Design review of a nanobody against a Corynebacterium YlxR family protein

The surface this nanobody covers on its target, a YlxR family protein from Corynebacterium, consists of one face of a helix near the C-terminus, the strands beside it and the surrounding loops. The binder is a 115-residue VHH that meets this surface mainly through its CDR2 and CDR3 loops. All structures and binding effects described here, however plausible, are computed and not measured.

Target sequence: MTDRHKHTPLRTCIATRQLQPQHTLLRCVVEVAERDDGHDGQNTLLIVPDPKRRKPGRGAWIQPTLDAWEIAEKRRAFARALKVSASAADAKPVRDYIASQSNTEEPVE

Starting binder sequence: QLQLVESGGGLVQAGGSMRLSCAASRNIMFMLVGWHRQAPGKQRELVAKIYIDATNYADSVKGRFTISRDNTKNTVYLQMNSLKVEDTAVYYCAAYDYFYRKTYWGQGTQVTVSS

Predicted structure:
């Protein structure tokens, strides 16, 4: 049997550091806040899921589990992979996406 | 500023179907959107939520209700099938904006299921 890697794209999961098939991972990208008239003065960068892989820009790839998300947060792996400041990056959207695959929680805040 | 307007409620016989719509005044693609309901004398409860293509349902409505969205119309739907008298409630659309960290609520639409 011939395994042809150029037909099975591989990506490194930012949490586990393991190379695995792209389709097993969730692509995540940076989005910058659209300002209306907020007073906090802080720009928030959101780390958002891109499950259809259509959003432009640099991507980070993560195994879509809450455990992997926790590891990535503890190690600031999203910020490193996406080349943004860790203090400005908010990956809650990715957590909420992963958790929404579960039937057990996540009230609208 | 985001405005949400629910529509599609009304009176329906038990076993029937109804579709609710939540029209948004701007793009809500980045938002976690949900349907909640409040029956008389009860607390408001989450019914269904959608974020991008991820969906989650309360146990009481699984298999009967389907949440969906049409991003070209900035609209989220709740298809309700096999309706029961216990589904009688005011149904509210809610959207959470991650940038603003704020939940926006619609005015609600009454759904009444008669036996």
């Amino acid at each position: 049997m011939t395994d042809r890697h150029k037909h099975t794209p591989l990506r490194t999961c930012i949490a586990t550091r393991q190379l695995q098939p792209q389709h097993t991972l969730l692509r995540c990208v940076v989005e910058v806040a659209e300002r209306d008239d907020g007073h906090d003065g802080q720009n928030t960068l959101l780390i958002v899921p891109d499950p259809k892989r259509r959003k432009p820009g640099r991507g980070a790839w993560i195994q879509p589990t809450l455990d992997a998300w926790e590891i990535a947060e503890k190690r600031r792996a999203f910020a490193r992979a996406l080349k943004v400041s860790a203090s400005a990056a908010d990956a809650k959207p990715v957590r909420d996406y992963i958790a929404s695959q579960s039937n057990t929680e996540e009230p609208v805040e | 500023q985001l405005q949400l307007v629910e529509s599609g409620g009304g009176l329906v016989q038990a076993g029937g179907s109804m579709r609710l719509s939540c029209a948004a005044s701007r793009n809500i693609m980045f938002m976690l959107v949900g349907w909640h309901r409040q029956a008389p004398g009860k607390q408001r409860e989450l019914v269904a939520k959608i974020y991008i293509d991820a969906t989650n349902y309360a146990d009481s409505v699984k298999g009967r209700f389907t949440i969906s969205r049409d991003n070209t119309k900035n609209t989220v739907y709740l298809q309700m099938n096999s309706l029961k008298v216990e589904d009688t409630a005011v149904y509210y659309c809610a959207a959470y904006d991650y940038f603003y960290r704020k939940t926006y609520w619609g005015q609600g639409t009454q759904v009444t299921v008669s036996s």

Residues are numbered sequentially along each chain, not by an antibody scheme. Every mutation is in the binder, and each variant is compared with its parent, the best design up to that point.

1. Asn56Tyr changes a CDR2 residue that rests against target Asn103, just past the end of the helix. Taken on its own, the mutation appears to disfavor predicted binding strongly, and Asn56 stays. The variant has no reliable placement on the target, so its contacts cannot be read. One possibility is that the end of the helix leaves room for a small amide but not for an aromatic ring.

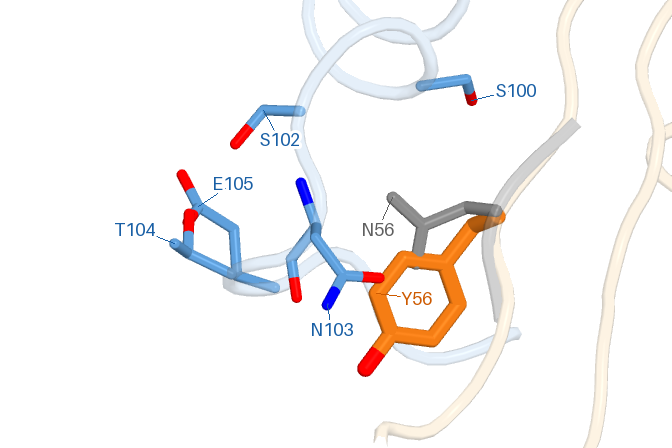
Asn56Tyr is laid onto the parent's pose, with the old side chain in gray, the new one in orange and target residues, including Ser100, Ser102 and Asn103, in blue. These views use one predicted model apiece and draw its polar contacts as dashes; only those that persist from model to model count as bonds in the text.

2. Phe99Asp replaces a CDR3 ring that lies against target Glu31, Val32, Ala33 and Leu46. Upon this mutation, the complex is predicted to form far less readily, and the parent stands. No dependable bound structure emerges. The likely reason is that aspartate leaves a mostly nonpolar patch uncovered while bringing a negative charge close to target Glu31.

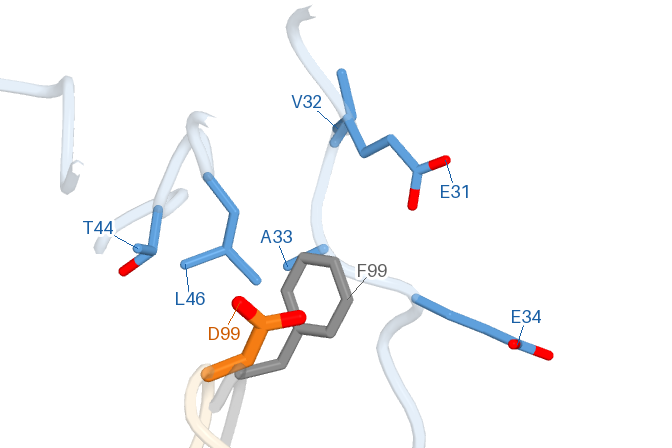
Phe99Asp is overlaid on the parent's pose beside target Glu31, Val32, Ala33 and Leu46.

3. Tyr100Trp enlarges a CDR3 residue that hydrogen-bonds to target Asp37. In this model, the mutation appears to leave the binder much worse at binding the target, and it is dropped. The binder's position becomes uncertain. Tryptophan cannot offer the same hydroxyl, and, perhaps more to the point, its broad, rigid ring may be hard to fit beside this stretch of the target.

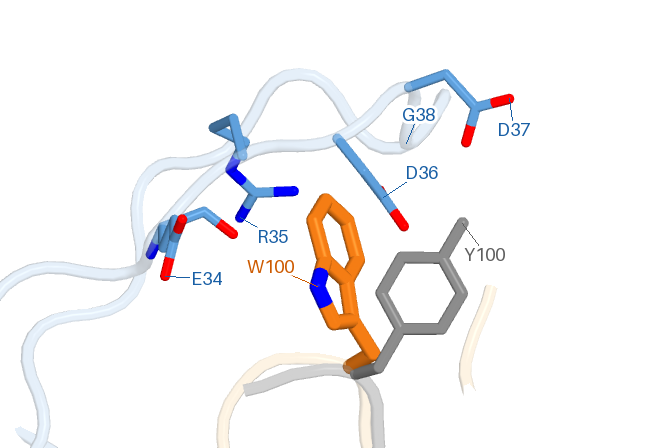
Tyr100Trp is laid onto the parent's pose near target residues Glu34 through Gly38.

4. Tyr100Arg exchanges the same tyrosine, the partner of target Asp37, for a flexible, positively charged residue. The computed binding call is a gain, and this variant becomes the parent. Arg100 lies against target His39. The hydrogen bond to target Asp37 is gone, as is one between binder framework Lys62 and target Asn103, so the contacts alone do not explain the gain. Arginine may suit the acidic residues nearby, but simply removing an aromatic ring could be enough.

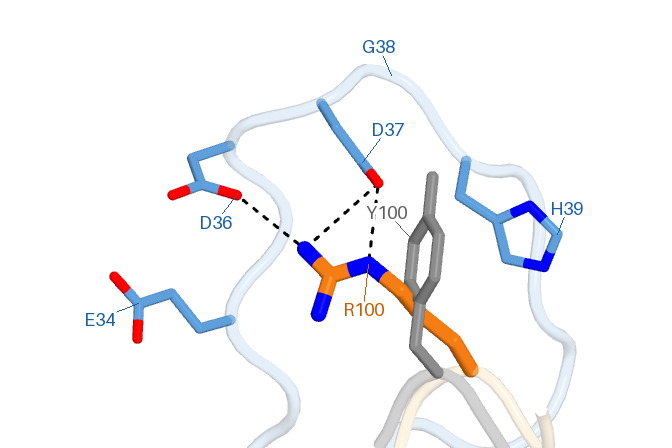
Tyr100Arg is shown with target Glu34, Asp36, Asp37 and His39.

5. Tyr51Phe removes the hydroxyl from a CDR2 ring seated against target Pro49, Pro93, Asp96 and Tyr97. In this binder, the mutation is not expected to alter binding appreciably, so Tyr51 is retained. Phe51 keeps the target prolines and Tyr97 but loses touch with Asp96. Elsewhere, binder Phe30 reaches target Glu31 and Val48, and binder Phe99 reaches target Thr44. The ring seems to do most of the work at position 51, although the added contacts could mask a small cost of losing the hydroxyl.

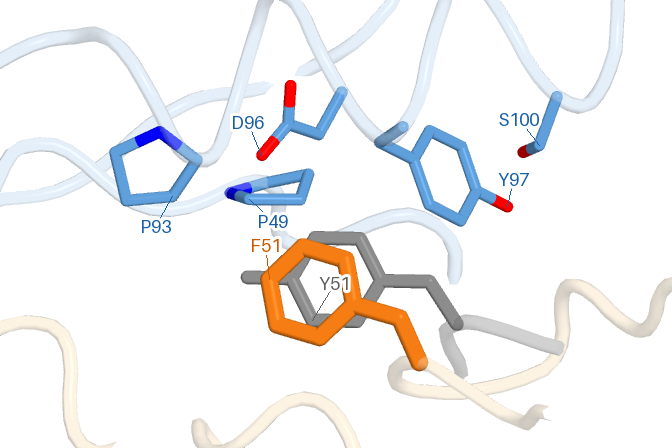
Tyr51Phe is shown among target Pro49, Pro93, Asp96 and Tyr97.

6. Phe99Trp enlarges the CDR3 ring that, in the current parent, covers target Val32, Ala33 and Leu46. As modelled, the mutation renders the binder stickier toward the target, and it is carried forward with Arg100. Trp99 keeps those partners and adds target Glu31 and Leu45. Binder Leu32 also settles against target Asp96, and binder Tyr96 against target Lys92. Together with the aspartate result, this suggests that the patch on the strands rewards a broad aromatic surface.

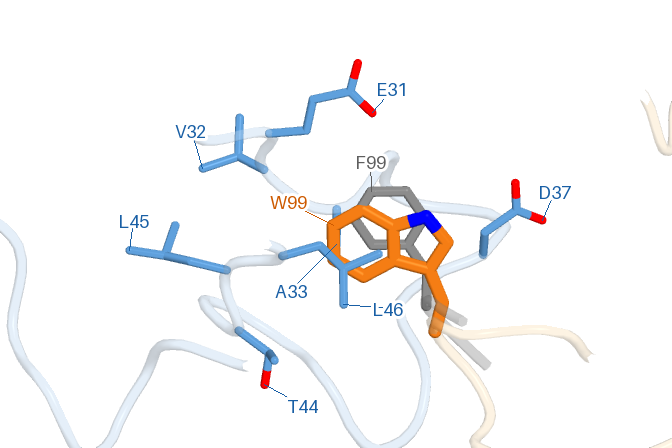
Phe99Trp is shown with target Glu31, Val32, Ala33, Leu45 and Leu46.

7. Tyr96Asp alters a residue near the start of CDR3 that leans on target Lys92. Taken on its own, the mutation appears to weigh heavily against predicted binding, and it is not kept. Although an acid could in principle pair with the lysine, the variant yields no trustworthy complex. A short, charged side chain may fail to provide the bulk that holds CDR3 in shape.

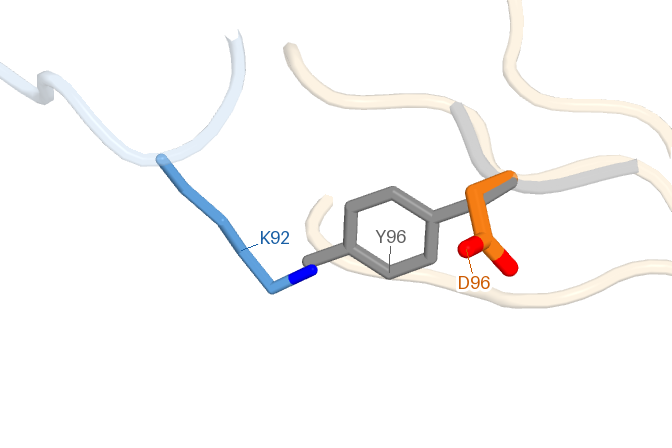
Tyr96Asp is overlaid on the parent's pose next to target Lys92.

8. Met29Asp puts a charge at a CDR1 position with no lasting target contact. With this mutation, the complex is predicted to form about as readily as before, and the parent keeps Met29. Asp29 likewise finds no consistent partner. The position probably lies outside the interface, which would explain why so large a chemical change matters so little.

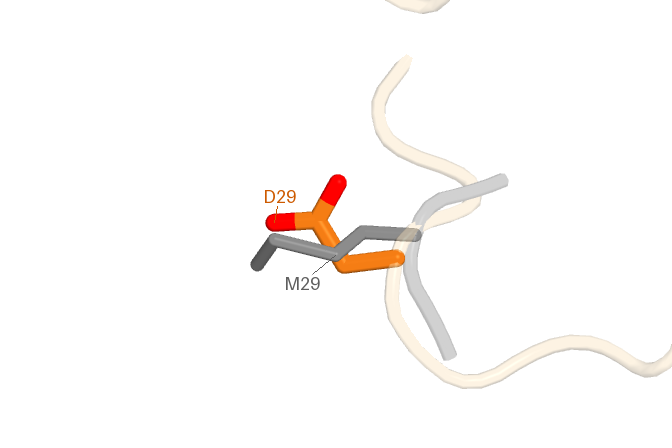
Met29Asp is shown with no target residue close enough to be drawn.

9. Asp53Val replaces a CDR2 residue that both touches target Tyr97 and hydrogen-bonds to it. In this model, the mutation appears to leave the binder worse at binding the target, so Asp53 stays. Val53 sits against target Pro51 and Tyr97, but the hydrogen bond is lost. Binder Arg100 gains a salt bridge to target Asp36, while binder Tyr96 separates from target Lys92. The polar link to the target tyrosine seems to be worth more than the nonpolar contact that replaces it.

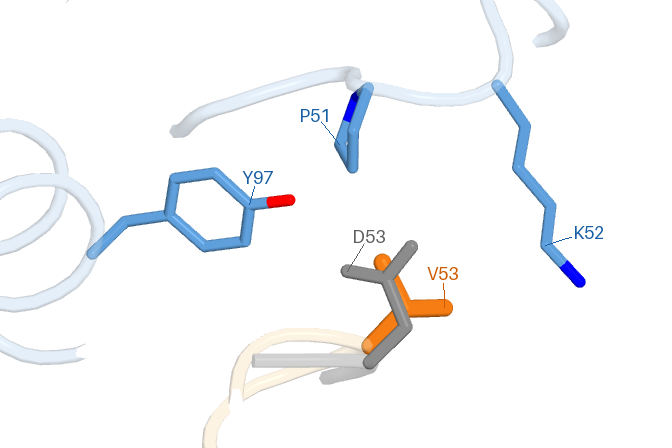
Asp53Val is shown with target Pro51, Lys52 and Tyr97.

10. Tyr51Asp removes the CDR2 ring that contacts target Pro49, Pro93, Asp96 and Tyr97. The computed binding call is a large loss, and the parent is unchanged. The variant cannot be placed on the target with any certainty. Since phenylalanine is tolerated here, the likely cause is the loss of ring packing against the prolines, perhaps worsened by repulsion from target Asp96.

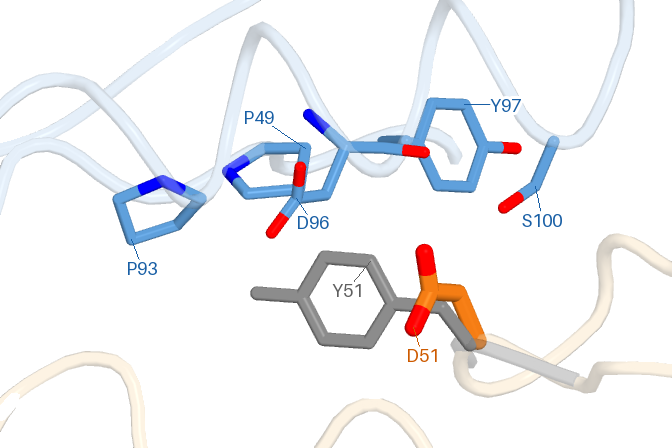
Tyr51Asp is laid onto the parent's pose among target Pro49, Pro93, Asp96 and Tyr97.

11. Tyr96Gly strips away the side chain that rests on target Lys92. In this binder, the mutation is predicted to reduce binding sharply, and it is set aside. No well-defined binding mode remains. Glycine adds no charge, so what it shares with aspartate at this position is a lack of bulk. It may also make the base of CDR3 too flexible.

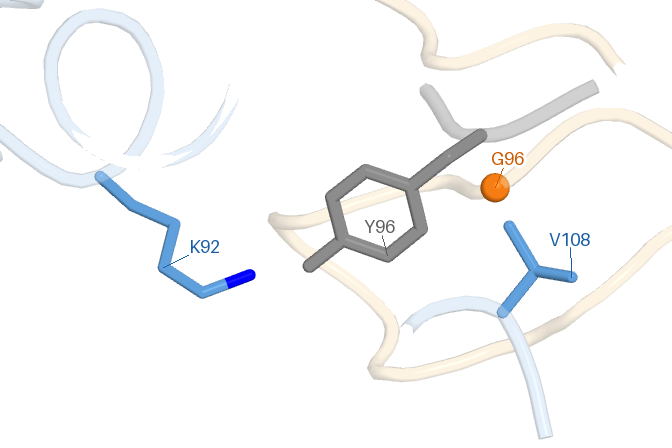
Tyr96Gly is shown with target Lys92 and Val108.

12. Phe30Asp swaps a CDR1 ring that only grazes target Lys55 for a small acid. In the prediction, the mutation makes the binder stickier toward the target, and it joins Trp99 and Arg100 in the parent. Asp30 itself holds no persistent contact, and the differences appear in CDR3. Binder Tyr98 gains a backbone hydrogen bond to target Asn43, and binder Trp99 both lies against that asparagine and bonds with it backbone to backbone. Binder Arg101 gives up its salt bridge to target Asp90. The benefit is probably indirect, perhaps because CDR3 settles differently without the ring, but the contacts do not show how.

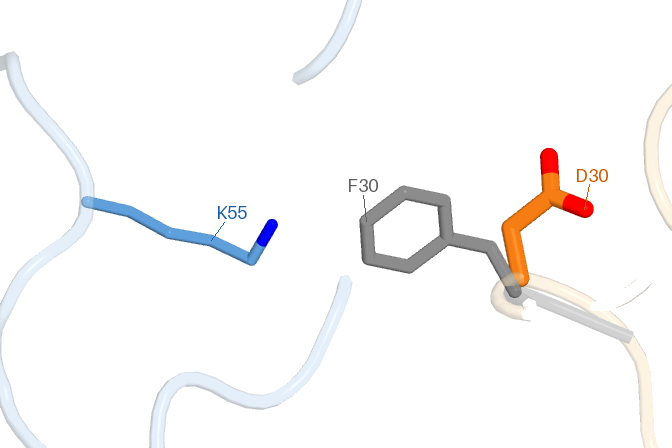
Phe30Asp is shown with target Lys55.

13. Arg100Leu removes the charge from a residue that now only brushes target Gln42. Taken on its own, the mutation appears to be binding-neutral in the model, and Arg100 remains. Leu100 makes only glancing contact with target Gly41 and Gln42. A hydrogen bond from binder Asn56 to the backbone of target Ser102 disappears at no evident cost. In this parent, a positive charge at position 100 seems unnecessary.

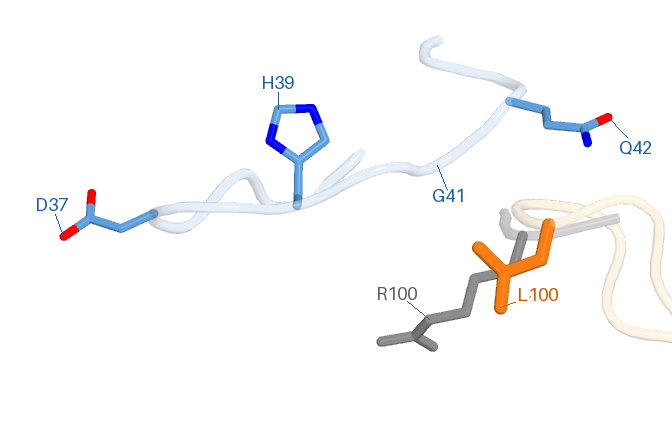
Arg100Leu is shown near target Asp37, His39, Gly41 and Gln42.

14. Arg100Gly deletes the same side chain, with its faint contact to target Gln42, altogether. Upon this mutation, the complex is expected to form about as readily, and the parent stands. Gly100 just skims target Gly41 and Gln42. Arginine, leucine and glycine are thus comparable here, whereas in the starting design tyrosine trails arginine and tryptophan fares far worse. The gain from Tyr100Arg therefore more likely comes from shedding the aromatic ring than from anything arginine adds.

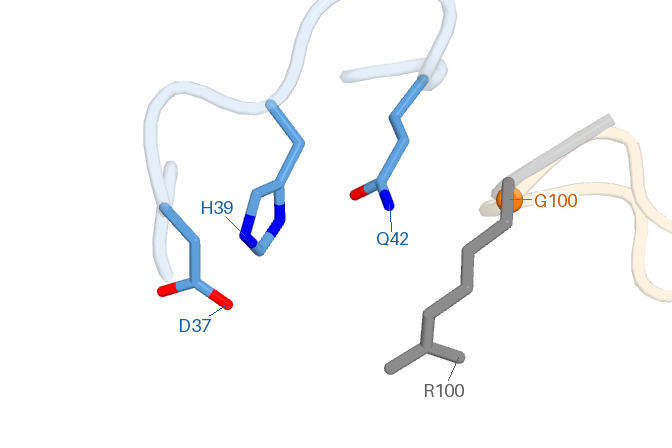
Arg100Gly is shown near target Asp37, His39 and Gln42.

15. Arg101Gln neutralizes a CDR3 residue that lies against target Asn43 and hydrogen-bonds to it. In this model, the mutation appears to leave the binder no better or worse at binding the target, and it is not adopted. Gln101 still touches the asparagine but forms no hydrogen bond. Neither that bond nor the charge seems to contribute much.

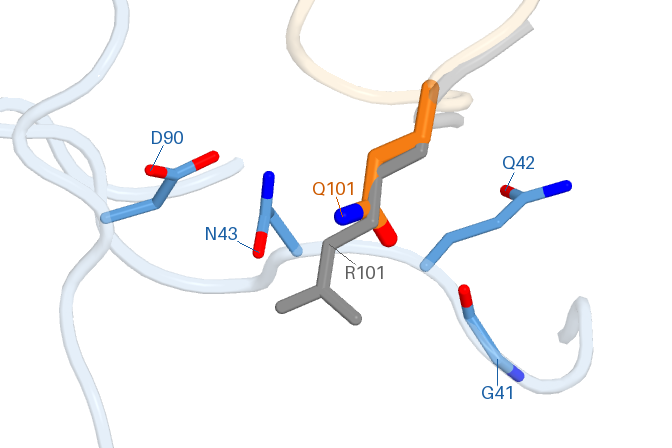
Arg101Gln is shown with target Gly41, Gln42, Asn43 and Asp90.

16. Tyr96Arg places a long, basic side chain where the tyrosine meets target Lys92. The computed binding call is essentially no change, so Tyr96 is kept. Arg96 has no stable partner on the target, and binder Asp53 loses its packing against target Tyr97. Contact with the lysine thus looks dispensable. Set beside aspartate and glycine, arginine suggests that position 96 needs a large side chain, probably to support the binder's own loop.

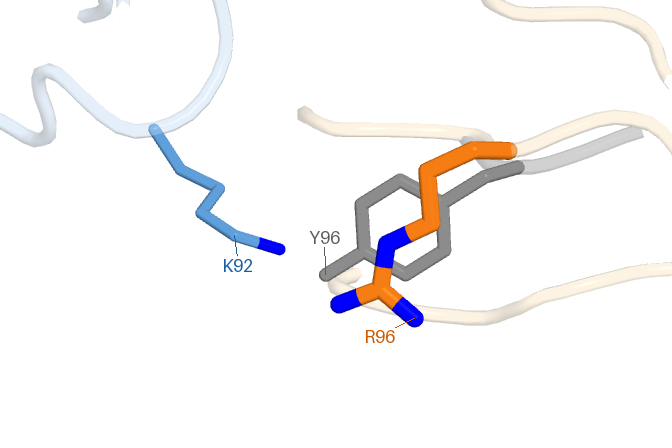
Tyr96Arg is shown next to target Lys92.

17. Ala54Gln lengthens a CDR2 residue whose methyl group is tucked against target Tyr97, Ser100 and Gln101. In this binder, the mutation greatly reduces predicted binding, and Ala54 stays. There is no convincing bound arrangement to inspect. Alanine sits so close to the helix that a longer side chain would probably push CDR2 away from it.

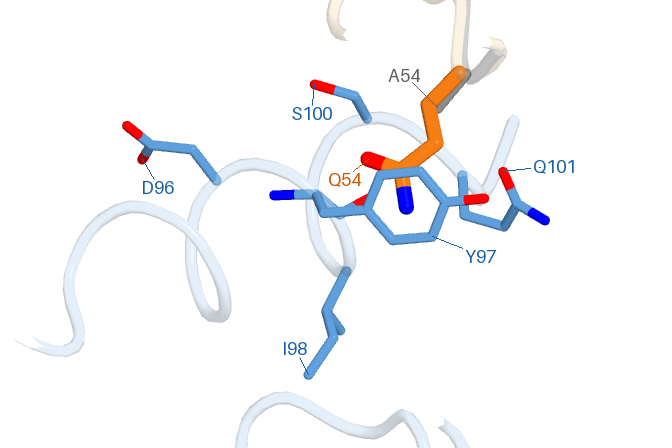
Ala54Gln is overlaid on the parent's pose beside target Tyr97, Ser100 and Gln101.

18. Tyr98Arg replaces a CDR3 residue that lies among target Leu46, Lys92, Pro93 and Asp96, hydrogen-bonds to that aspartate and makes a backbone hydrogen bond to target Asn43. As modelled, the mutation renders the binder far less sticky toward the target, and it is dropped. The variant finds no reliable seat. Arginine could in principle pair with target Asp96, but it probably cannot fill the space between strand and helix as the ring does, and it brings a positive charge near target Lys92.

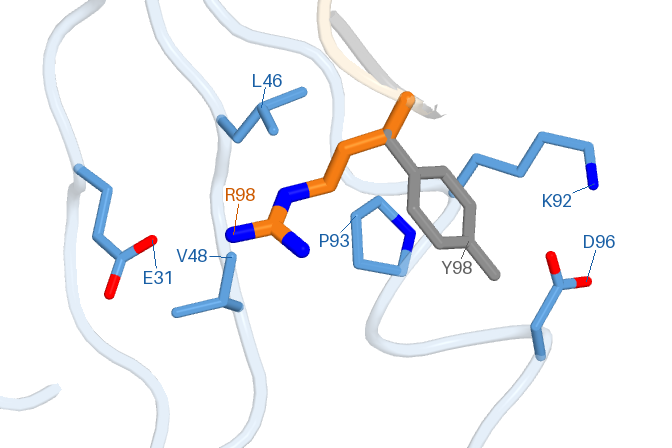
Tyr98Arg is laid onto the parent's pose among target Leu46, Lys92, Pro93 and Asp96.

19. Tyr98Leu puts a branched, nonpolar residue in place of the same tyrosine, which spans from target Leu46 to Lys92, Pro93 and Asp96. Taken on its own, the mutation appears to disfavor predicted binding strongly, and Tyr98 is retained. Again the complex is too uncertain for contacts to be assigned. Hydrophobicity alone seems insufficient, as leucine lacks the reach, flat face and hydroxyl of tyrosine. These variants do not separate the value of the ring from that of its hydrogen bond.

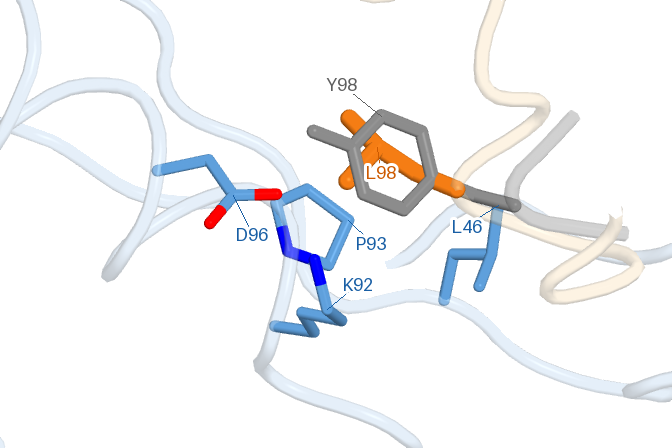
Tyr98Leu is overlaid on the parent's pose with target Leu46, Lys92, Pro93 and Asp96.

The best design overall is variant 12, which carries Phe30Asp, Phe99Trp and Tyr100Arg. It is predicted to bind far better than the starting design, and its interface is modelled with confidence.

Final binder sequence: QLQLVESGGGLVQAGGSMRLSCAASRNIMDMLVGWHRQAPGKQRELVAKIYIDATNYADSVKGRFTISRDNTKNTVYLQMNSLKVEDTAVYYCAAYDYWRRKTYWGQGTQVTVSS

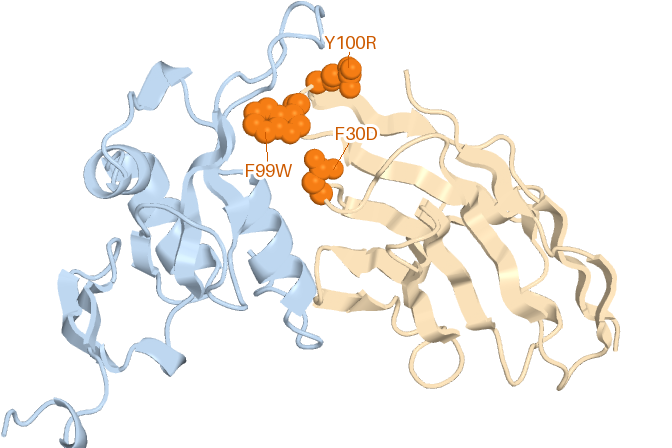
The whole final complex is shown with the target in pale blue, the binder in pale orange and the side chains introduced by Phe30Asp, Phe99Trp and Tyr100Arg as orange spheres.

Against this target, the predictions favor an interface built on aromatic residues at binder positions 51, 98 and 99. Position 51 takes tyrosine or phenylalanine against target Pro49, Pro93 and Tyr97. Position 98 prefers tyrosine, which bridges target Leu46 and the helix and hydrogen-bonds to target Asp96. Position 99 does best with tryptophan, spread over target Glu31 to Ala33 and Asn43 to Leu46. Around this core, the predictions favor a binder with Asp53 bonding to target Tyr97, a small residue at 54, asparagine over tyrosine at 56, and a large side chain such as tyrosine or arginine at 96. Aspartate is preferred to phenylalanine at binder position 30, apparently through an indirect effect.

Binder positions 29 and 101 tolerate the substitutions tried, and position 100 accepts arginine, leucine or glycine. The predictions argue against aromatic bulk at 100, larger residues at 54 or 56, a nonpolar replacement at 53, a small residue at 96, and giving up the ring at 51, 98 or 99.